# Binder mutations against a DUF1854 domain-containing protein

The target was a DUF1854 domain-containing protein from Pseudomonadota.

Target sequence: MTTPAFELHRGPFGRLQLLLPGGERHADVVPVRAFPLAAPQEGLSLVGAHGKELVWIERLDALPEAPRALIEEDLAAREVMPVVRRIAAVSGFSMPSTWQVKTDRGPTQLVLKAEEDIRRLGSGRLLIAGNHGLQFIVPDLAALDRPSRKLLERFL

Starting minibinder sequence: MSEETRRLIREALEALQGPFEMLKAQNVRPSIIELLTRRAVARLARQNGYNREVLRALLELERANLREARELEAERRRREGQ

Predicted complex (target, then binder):
Amino acid sequence: MTTPAFELHRGPFGRLQLLLPGGERHADVVPVRAFPLAAPQEGLSLVGAHGKELVWIERLDALPEAPRALIEEDLAAREVMPVVRRIAAVSGFSMPSTWQVKTDRGPTQLVLKAEEDIRRLGSGRLLIAGNHGLQFIVPDLAALDRPSRKLLERFL
Amino acid sequence: MSEETRRLIREALEALQGPFEMLKAQNVRPSIIELLTRRAVARLARQNGYNREVLRALLELERANLREARELEAERRRREGQ
Repeated sequence: MTTPAFELHRGPFGRLQLLLPGGERHADVVPVRAFPLAAPQEGLSLVGAHGKELVWIERLDALPEAPRALIEEDLAAREVMPVVRRIAAVSGFSMPSTWQVKTDRGPTQLVLKAEEDIRRLGSGRLLIAGNHGLQFIVPDLAALDRPSRKLLERFL
Repeated sequence: MSEETRRLIREALEALQGPFEMLKAQNVRPSIIELLTRRAVARLARQNGYNREVLRALLELERANLREARELEAERRRREGQ
């Protein structure tokens, strides 16, 4: 176990503040998963304001509950990648194409500007870059209902 | 190069590509992408005992993805008038 002792607490506007052994303090700390798909509980970096790693956590589930809960809350609150459950309609197959999608965060609109904005992440998983920097996840192309899968495949 | 080595390279590249794309899509800074990628490569190498050919291919992928991440960051700054 090589994770150093540290303290976390939530500061203003939900940002994490880190206290290291020896009294060093860092505001605006951001957790980043090293293996978000293959091993989300393994390898987590706490990154400081200047993009420097401050702490490496070998296993998230081995932390005491308090710091673990804060990190998990921050990761959840910062997730901006809706999971696509269904594609109800597309405006056309020429770019740009506006999709009406049903997601785990409700129905919303996805504007696909170019075909290269659909990226394969392996194992049937797709990442779709939409309007305003919003990213959408298709967890498994083969598991989509047939109408949604057929619409999506026209763009692959 | 043996067929087994070629297979290992393909499998390792596929295992890294998805996470790399997610980090780039979330605008993670290139320095952090570099650090996490090196850890992922090191982890895969320990788990699979990769020979030098597989390791070289993975390092080439790392360099290519880092170039792309830096280009995306530069493009983003240009759009923002920086």

Every structure and binding outcome here came from prediction, not from measurement.

## Side chains along the binder's helices

The first candidate combined I32G and R39A, and its predicted outcome against the starting design was a loss. The mutations removed a branched hydrophobic side chain and a positive charge from binder helix 2. Neither this candidate nor the start could be placed reliably on the target, so contacts offered no explanation.

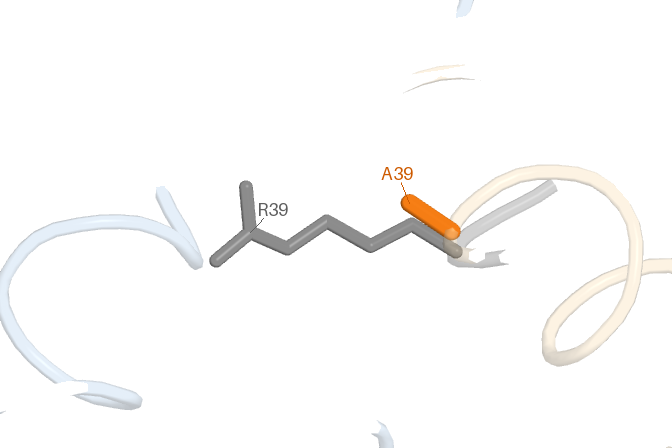
R39A, with the old binder laid onto the new pose and no target residue near enough to draw; close-ups show old side chains in gray, new ones in orange and target residues in blue. These views use one predicted model apiece and draw its polar contacts as dashes; the text follows the consensus of the predictions, so the two can differ.

The A25R and R39Q candidate was modelled as affinity-reducing relative to the start. It added a positive charge to helix 1 and removed one from helix 2. Its binding mode was uncertain, and the two effects could not be separated.

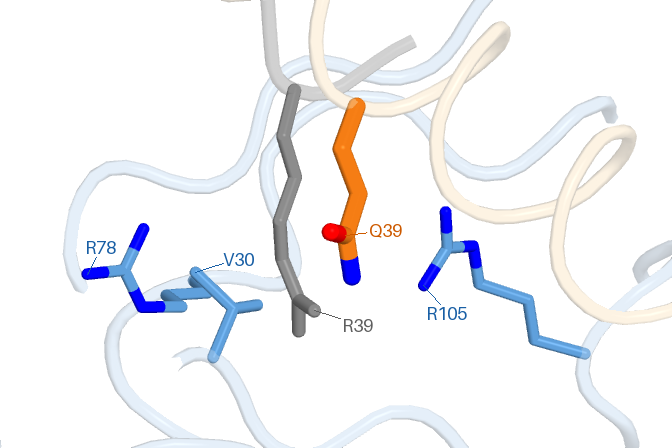
R39Q with target Val30, Arg78 and Arg105, the old binder laid onto the new pose.

R43M with E68D weakened predicted binding compared with the start. A charged residue in helix 2 became hydrophobic and an acidic side chain in helix 3 was shortened, again without a dependable model of the complex.

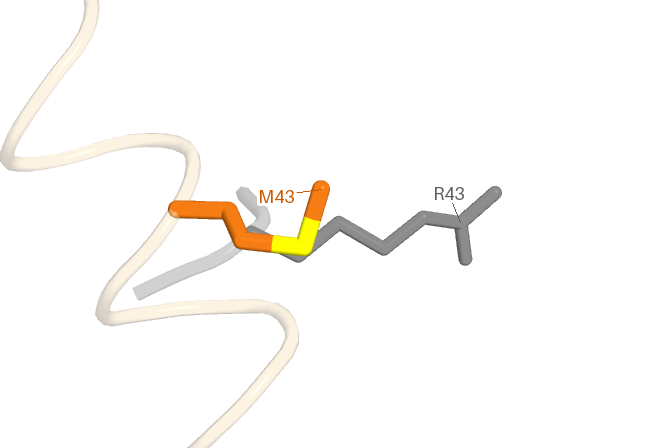
R43M, the old binder laid onto the new pose, with no target residue within drawing distance.

M22S with S31E probably made a worse binder than the start, according to the prediction. Helix 1 lost a flexible hydrophobic side chain and helix 2 gained a negative charge, but where either met the target was unresolved.

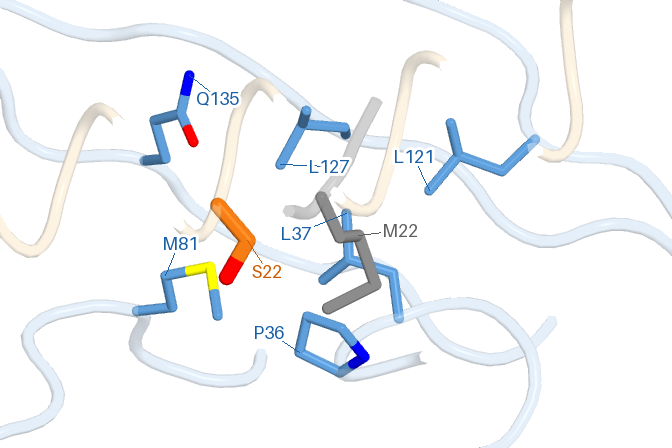
M22S with target Pro36, Leu37, Met81, Leu121, Leu127 and Gln135.

Q26L alone was computed to destabilize the complex relative to the start. It replaced a polar amide in helix 1 with a hydrocarbon side chain. No trustworthy contacts were available to explain the cost.

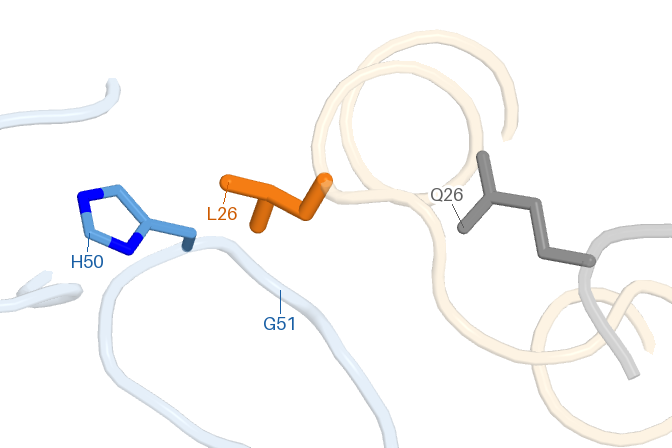
Q26L with target His50 and Gly51, the old binder laid onto the new pose.

Introducing R39L into the starting binder decreased its predicted affinity. This time the loss of binder Arg39 was isolated. Leucine suits a helix well, so the missing charge or reach may have mattered, although the pose remained too uncertain to confirm this.

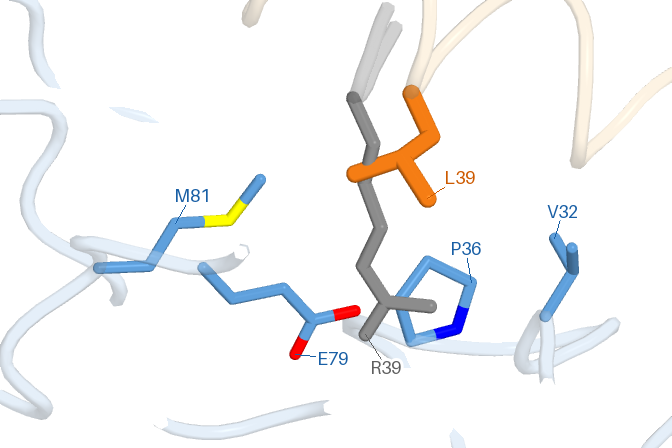
R39L with target Val32, Pro36, Glu79 and Met81, the old binder laid onto the new pose.

For E21Q with E68F, the computed outcome against the start was a loss. Helices 1 and 3 each gave up a negative charge, the latter for an aromatic ring. With no settled pose, neither change could be tied to a contact.

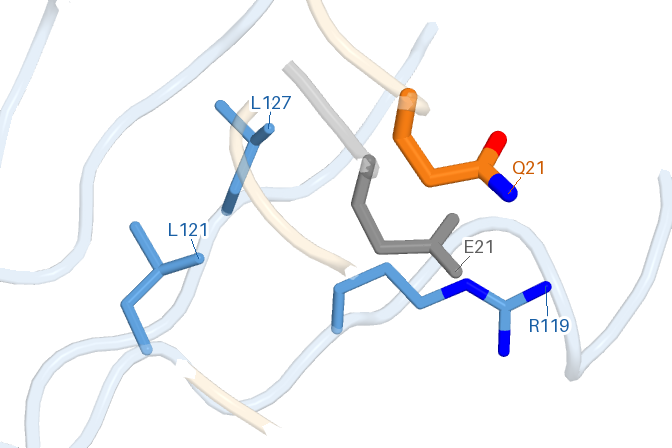
E21Q with target Arg119, Leu121 and Leu127.

The A25H and L35Y candidate was predicted to be affinity-reducing compared with the start. It put bulkier, partly polar rings on helices 1 and 2. Its placement was also unreliable, leaving the cause open.

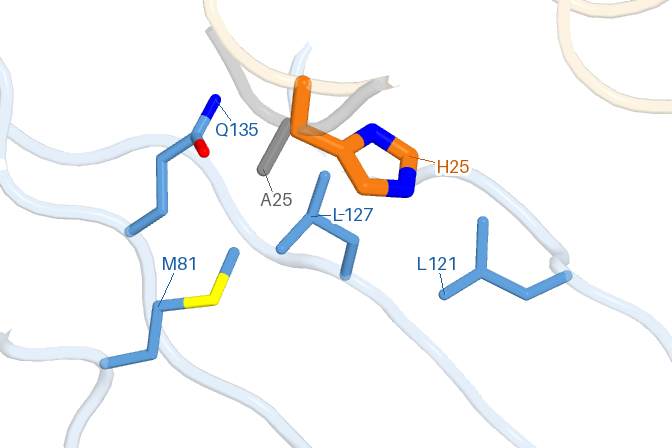
A25H with target Met81, Leu121, Leu127 and Gln135, the old binder laid onto the new pose.

## The target's strands and neighbouring loops

L36H greatly strengthened predicted binding over the start. The binder now took up a well-defined pose, in which His36, on helix 2, packed against target Ala34 and Trp56 and formed a hydrogen bond with target Ser45, on a strand.

Leucine can fill space, but its side chain cannot hydrogen-bond. Histidine offers both a flat ring for packing and nitrogens that can pair with a hydroxyl, which plausibly suited a site with a serine beside an aromatic residue. L36H was carried forward in the best design so far.

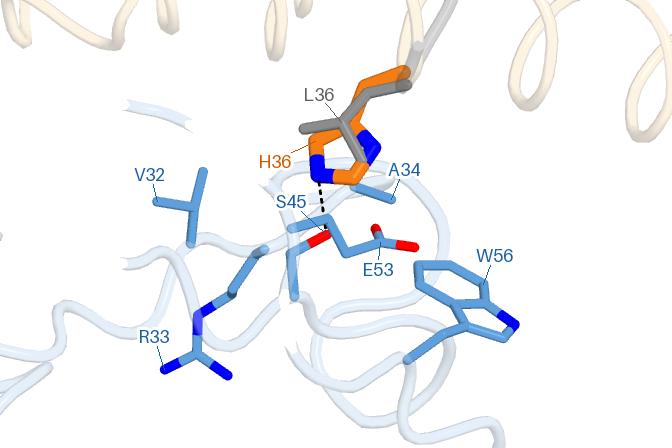
L36H with target Val32, Arg33, Ala34, Ser45, Glu53 and Trp56.

P19V with R39L was predicted to make a far worse binder than the L36H design. Binder Pro19, in helix 1, had rested against target Pro36 and Leu37. Binder Arg39 had lain against target Phe35 and Trp56 while forming a salt bridge with target Glu53. After the mutations, no reliable pose remained.

Arginine can lie along aromatic rings and pair with a carboxylate at the same time, whereas leucine offers only packing. That reading fitted the poor showing of every candidate that replaced Arg39, although P19V may have shared in this loss.

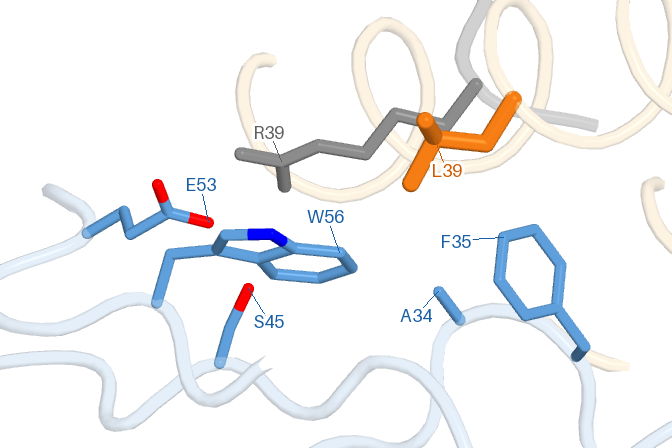
R39L with target Ala34, Phe35, Ser45, Glu53 and Trp56, the variant laid onto the earlier pose.

I32Y strongly destabilized the modelled complex relative to the best design so far. Binder Ile32, in helix 2, had fitted against target Val47, Gly51 and Glu53, where a strand meets a loop. With tyrosine, the binder could no longer be placed with confidence. The longer, rigid ring was perhaps too large for that space.

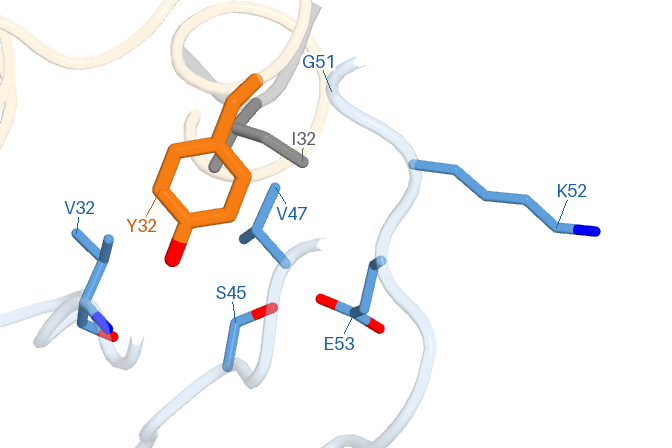
I32Y with target Val32, Ser45, Val47, Gly51, Lys52 and Glu53.

Introducing E14H and I32A into the best design so far sharply decreased its predicted affinity. Binder Glu14, in helix 1, had only grazed target Leu121 and Gly122, while binder Ile32 had been well packed. The candidate had no dependable pose. Shrinking isoleucine to alanine seemed the likelier cause, since it would remove hydrophobic contact, but the pairing left that unproven.

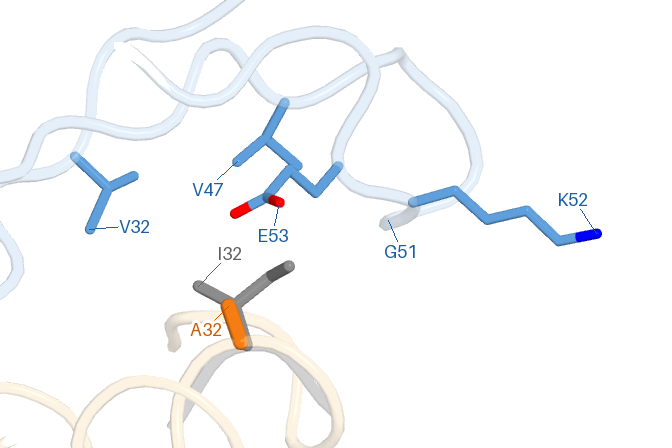
I32A with target Val32, Val47, Gly51, Lys52 and Glu53, the variant laid onto the earlier pose.

## The face of binder helix 1

For L23H with Q26L, the predicted outcome against the L36H design was a gain. Binder Leu23 had made only glancing contact with target Val32 and Arg33, whereas His23 hydrogen-bonded to the backbone of Arg33 and packed against target Ala34. Binder Gln26 had just brushed target Glu79 and Met81, whereas Leu26 settled against Met81. The backbone of binder Ala25 also gained a hydrogen bond to target Gln135.

Both matches made chemical sense: a polar ring met backbone, and a hydrophobic side chain met methionine. Neither could take sole credit. Q26L alone had fared worse in the starting design, so its effect may have depended on the histidines, or His23 may have outweighed a cost. Both mutations were kept alongside L36H.

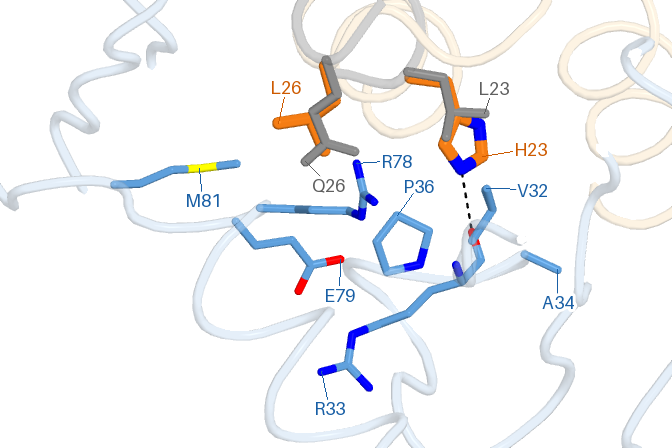
L23H and Q26L with target Val32, Arg33, Ala34, Pro36, Arg78, Glu79 and Met81.

E14V was probably a neutral change, with predicted binding about level with the best design so far. Both glutamate and valine lay against target Gly122, although binder Pro19 lost its packing with target Leu37. The charge at position 14 therefore appeared to contribute little. The mutation was not kept.

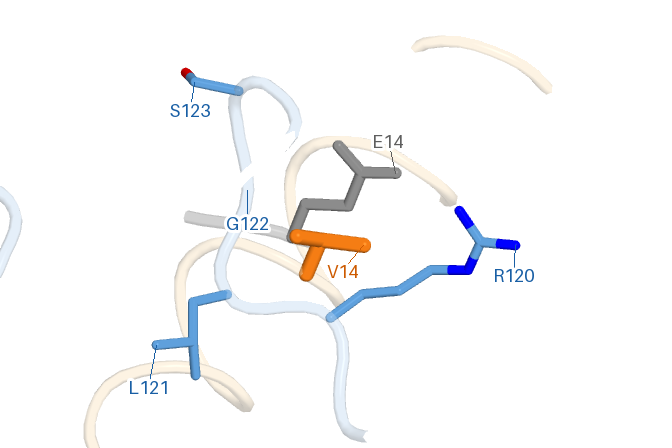
E14V with target Arg120, Leu121, Gly122 and Ser123.

P19E stabilized the predicted complex relative to the best design so far. Binder Pro19 had packed against target Pro36 and Leu37. Glu19 packed against target Phe35 and Leu37 and hydrogen-bonded to the backbone of Leu37 and Ala38 in the same loop. A carboxylate is a good partner for free backbone NH groups, and removing a proline may also have steadied helix 1.

Other contacts shifted too. Binder His23 now bonded to the backbone of target Ala34 and touched target Pro36, and binder Leu26 reached target Glu79. In exchange, binder Glu14 lost contact with target Gly122, binder Arg29 lost its packing with target His50, and the hydrogen bond from binder Ala25 to target Gln135 disappeared. The gain may thus have reflected a wider adjustment of the interface. P19E was carried forward.

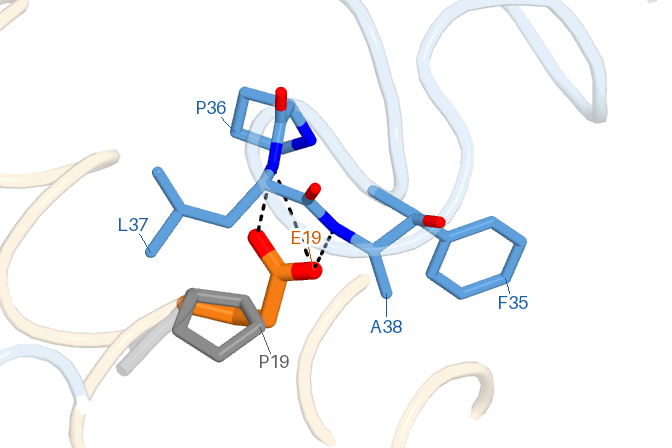
P19E with target Phe35, Pro36, Leu37 and Ala38.

## The start of binder helix 2

Introducing S31E into the best design so far left its predicted affinity about unchanged. Binder Ser31 had hydrogen-bonded to the backbone of target Gly51, while Glu31 only skimmed target His50 and Gly51. Binder Ile32 also lost contact with target Lys52. These losses apparently cost little, a reminder that a modelled hydrogen bond need not be an important one. Ser31 was retained.

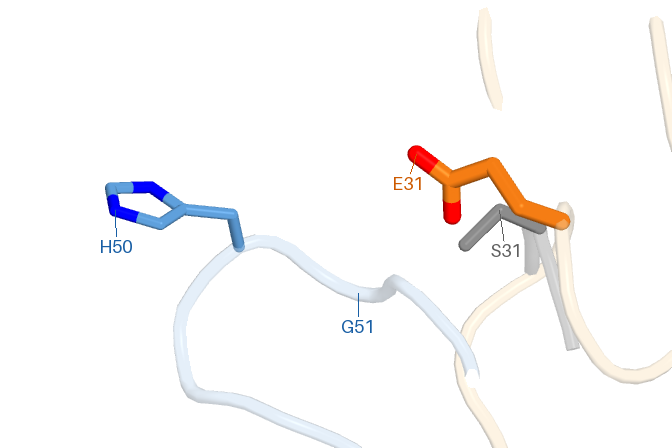
S31E with target His50 and Gly51.

## The whole interface

The best design overall carried P19E, L23H, Q26L and L36H. It was predicted to bind far better than the start, with a confidently modelled interface.

Final sequence: MSEETRRLIREALEALQGEFEMHKALNVRPSIIELHTRRAVARLARQNGYNREVLRALLELERANLREARELEAERRRREGQ

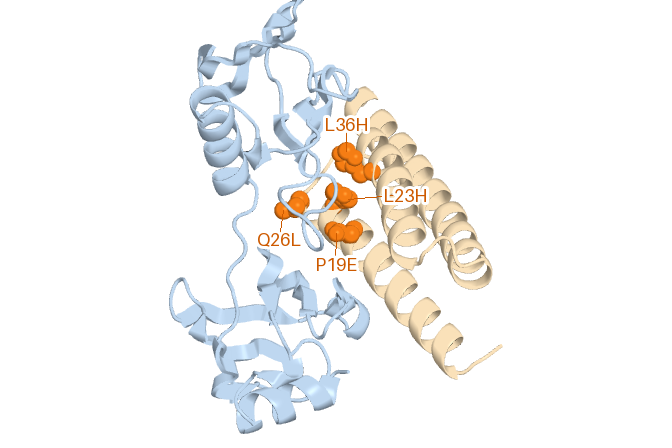
The final complex, with the target in pale blue, the binder in pale orange and side chains that differ from the start as orange spheres.

On binder helix 2, the predictions favored a ring able to hydrogen-bond at position 36, where histidine met target Ser45 and Trp56 and gave the largest computed gain. They also favored a medium-sized, branched hydrophobic residue at 32, against target Val47, and arginine at 39, reaching target Phe35, Trp56 and Glu53.

On helix 1, they favored polar side chains that reached the backbone of the target loop from Ala34 to Ala38: glutamate at 19 and histidine at 23, the latter tested only together with leucine at 26. The final model also had salt bridges from binder Glu21 to target Arg119 and from binder Arg43 to target Glu42, with binder Met22 against target Pro36, Leu37 and Met81. None of those binder residues was mutated alone.

Binder positions 14 and 31 tolerated valine and glutamate, respectively. The predictions argued against replacing Arg39, against a bulky aromatic ring at 32 and, less certainly, against shrinking Ile32 to alanine or glycine.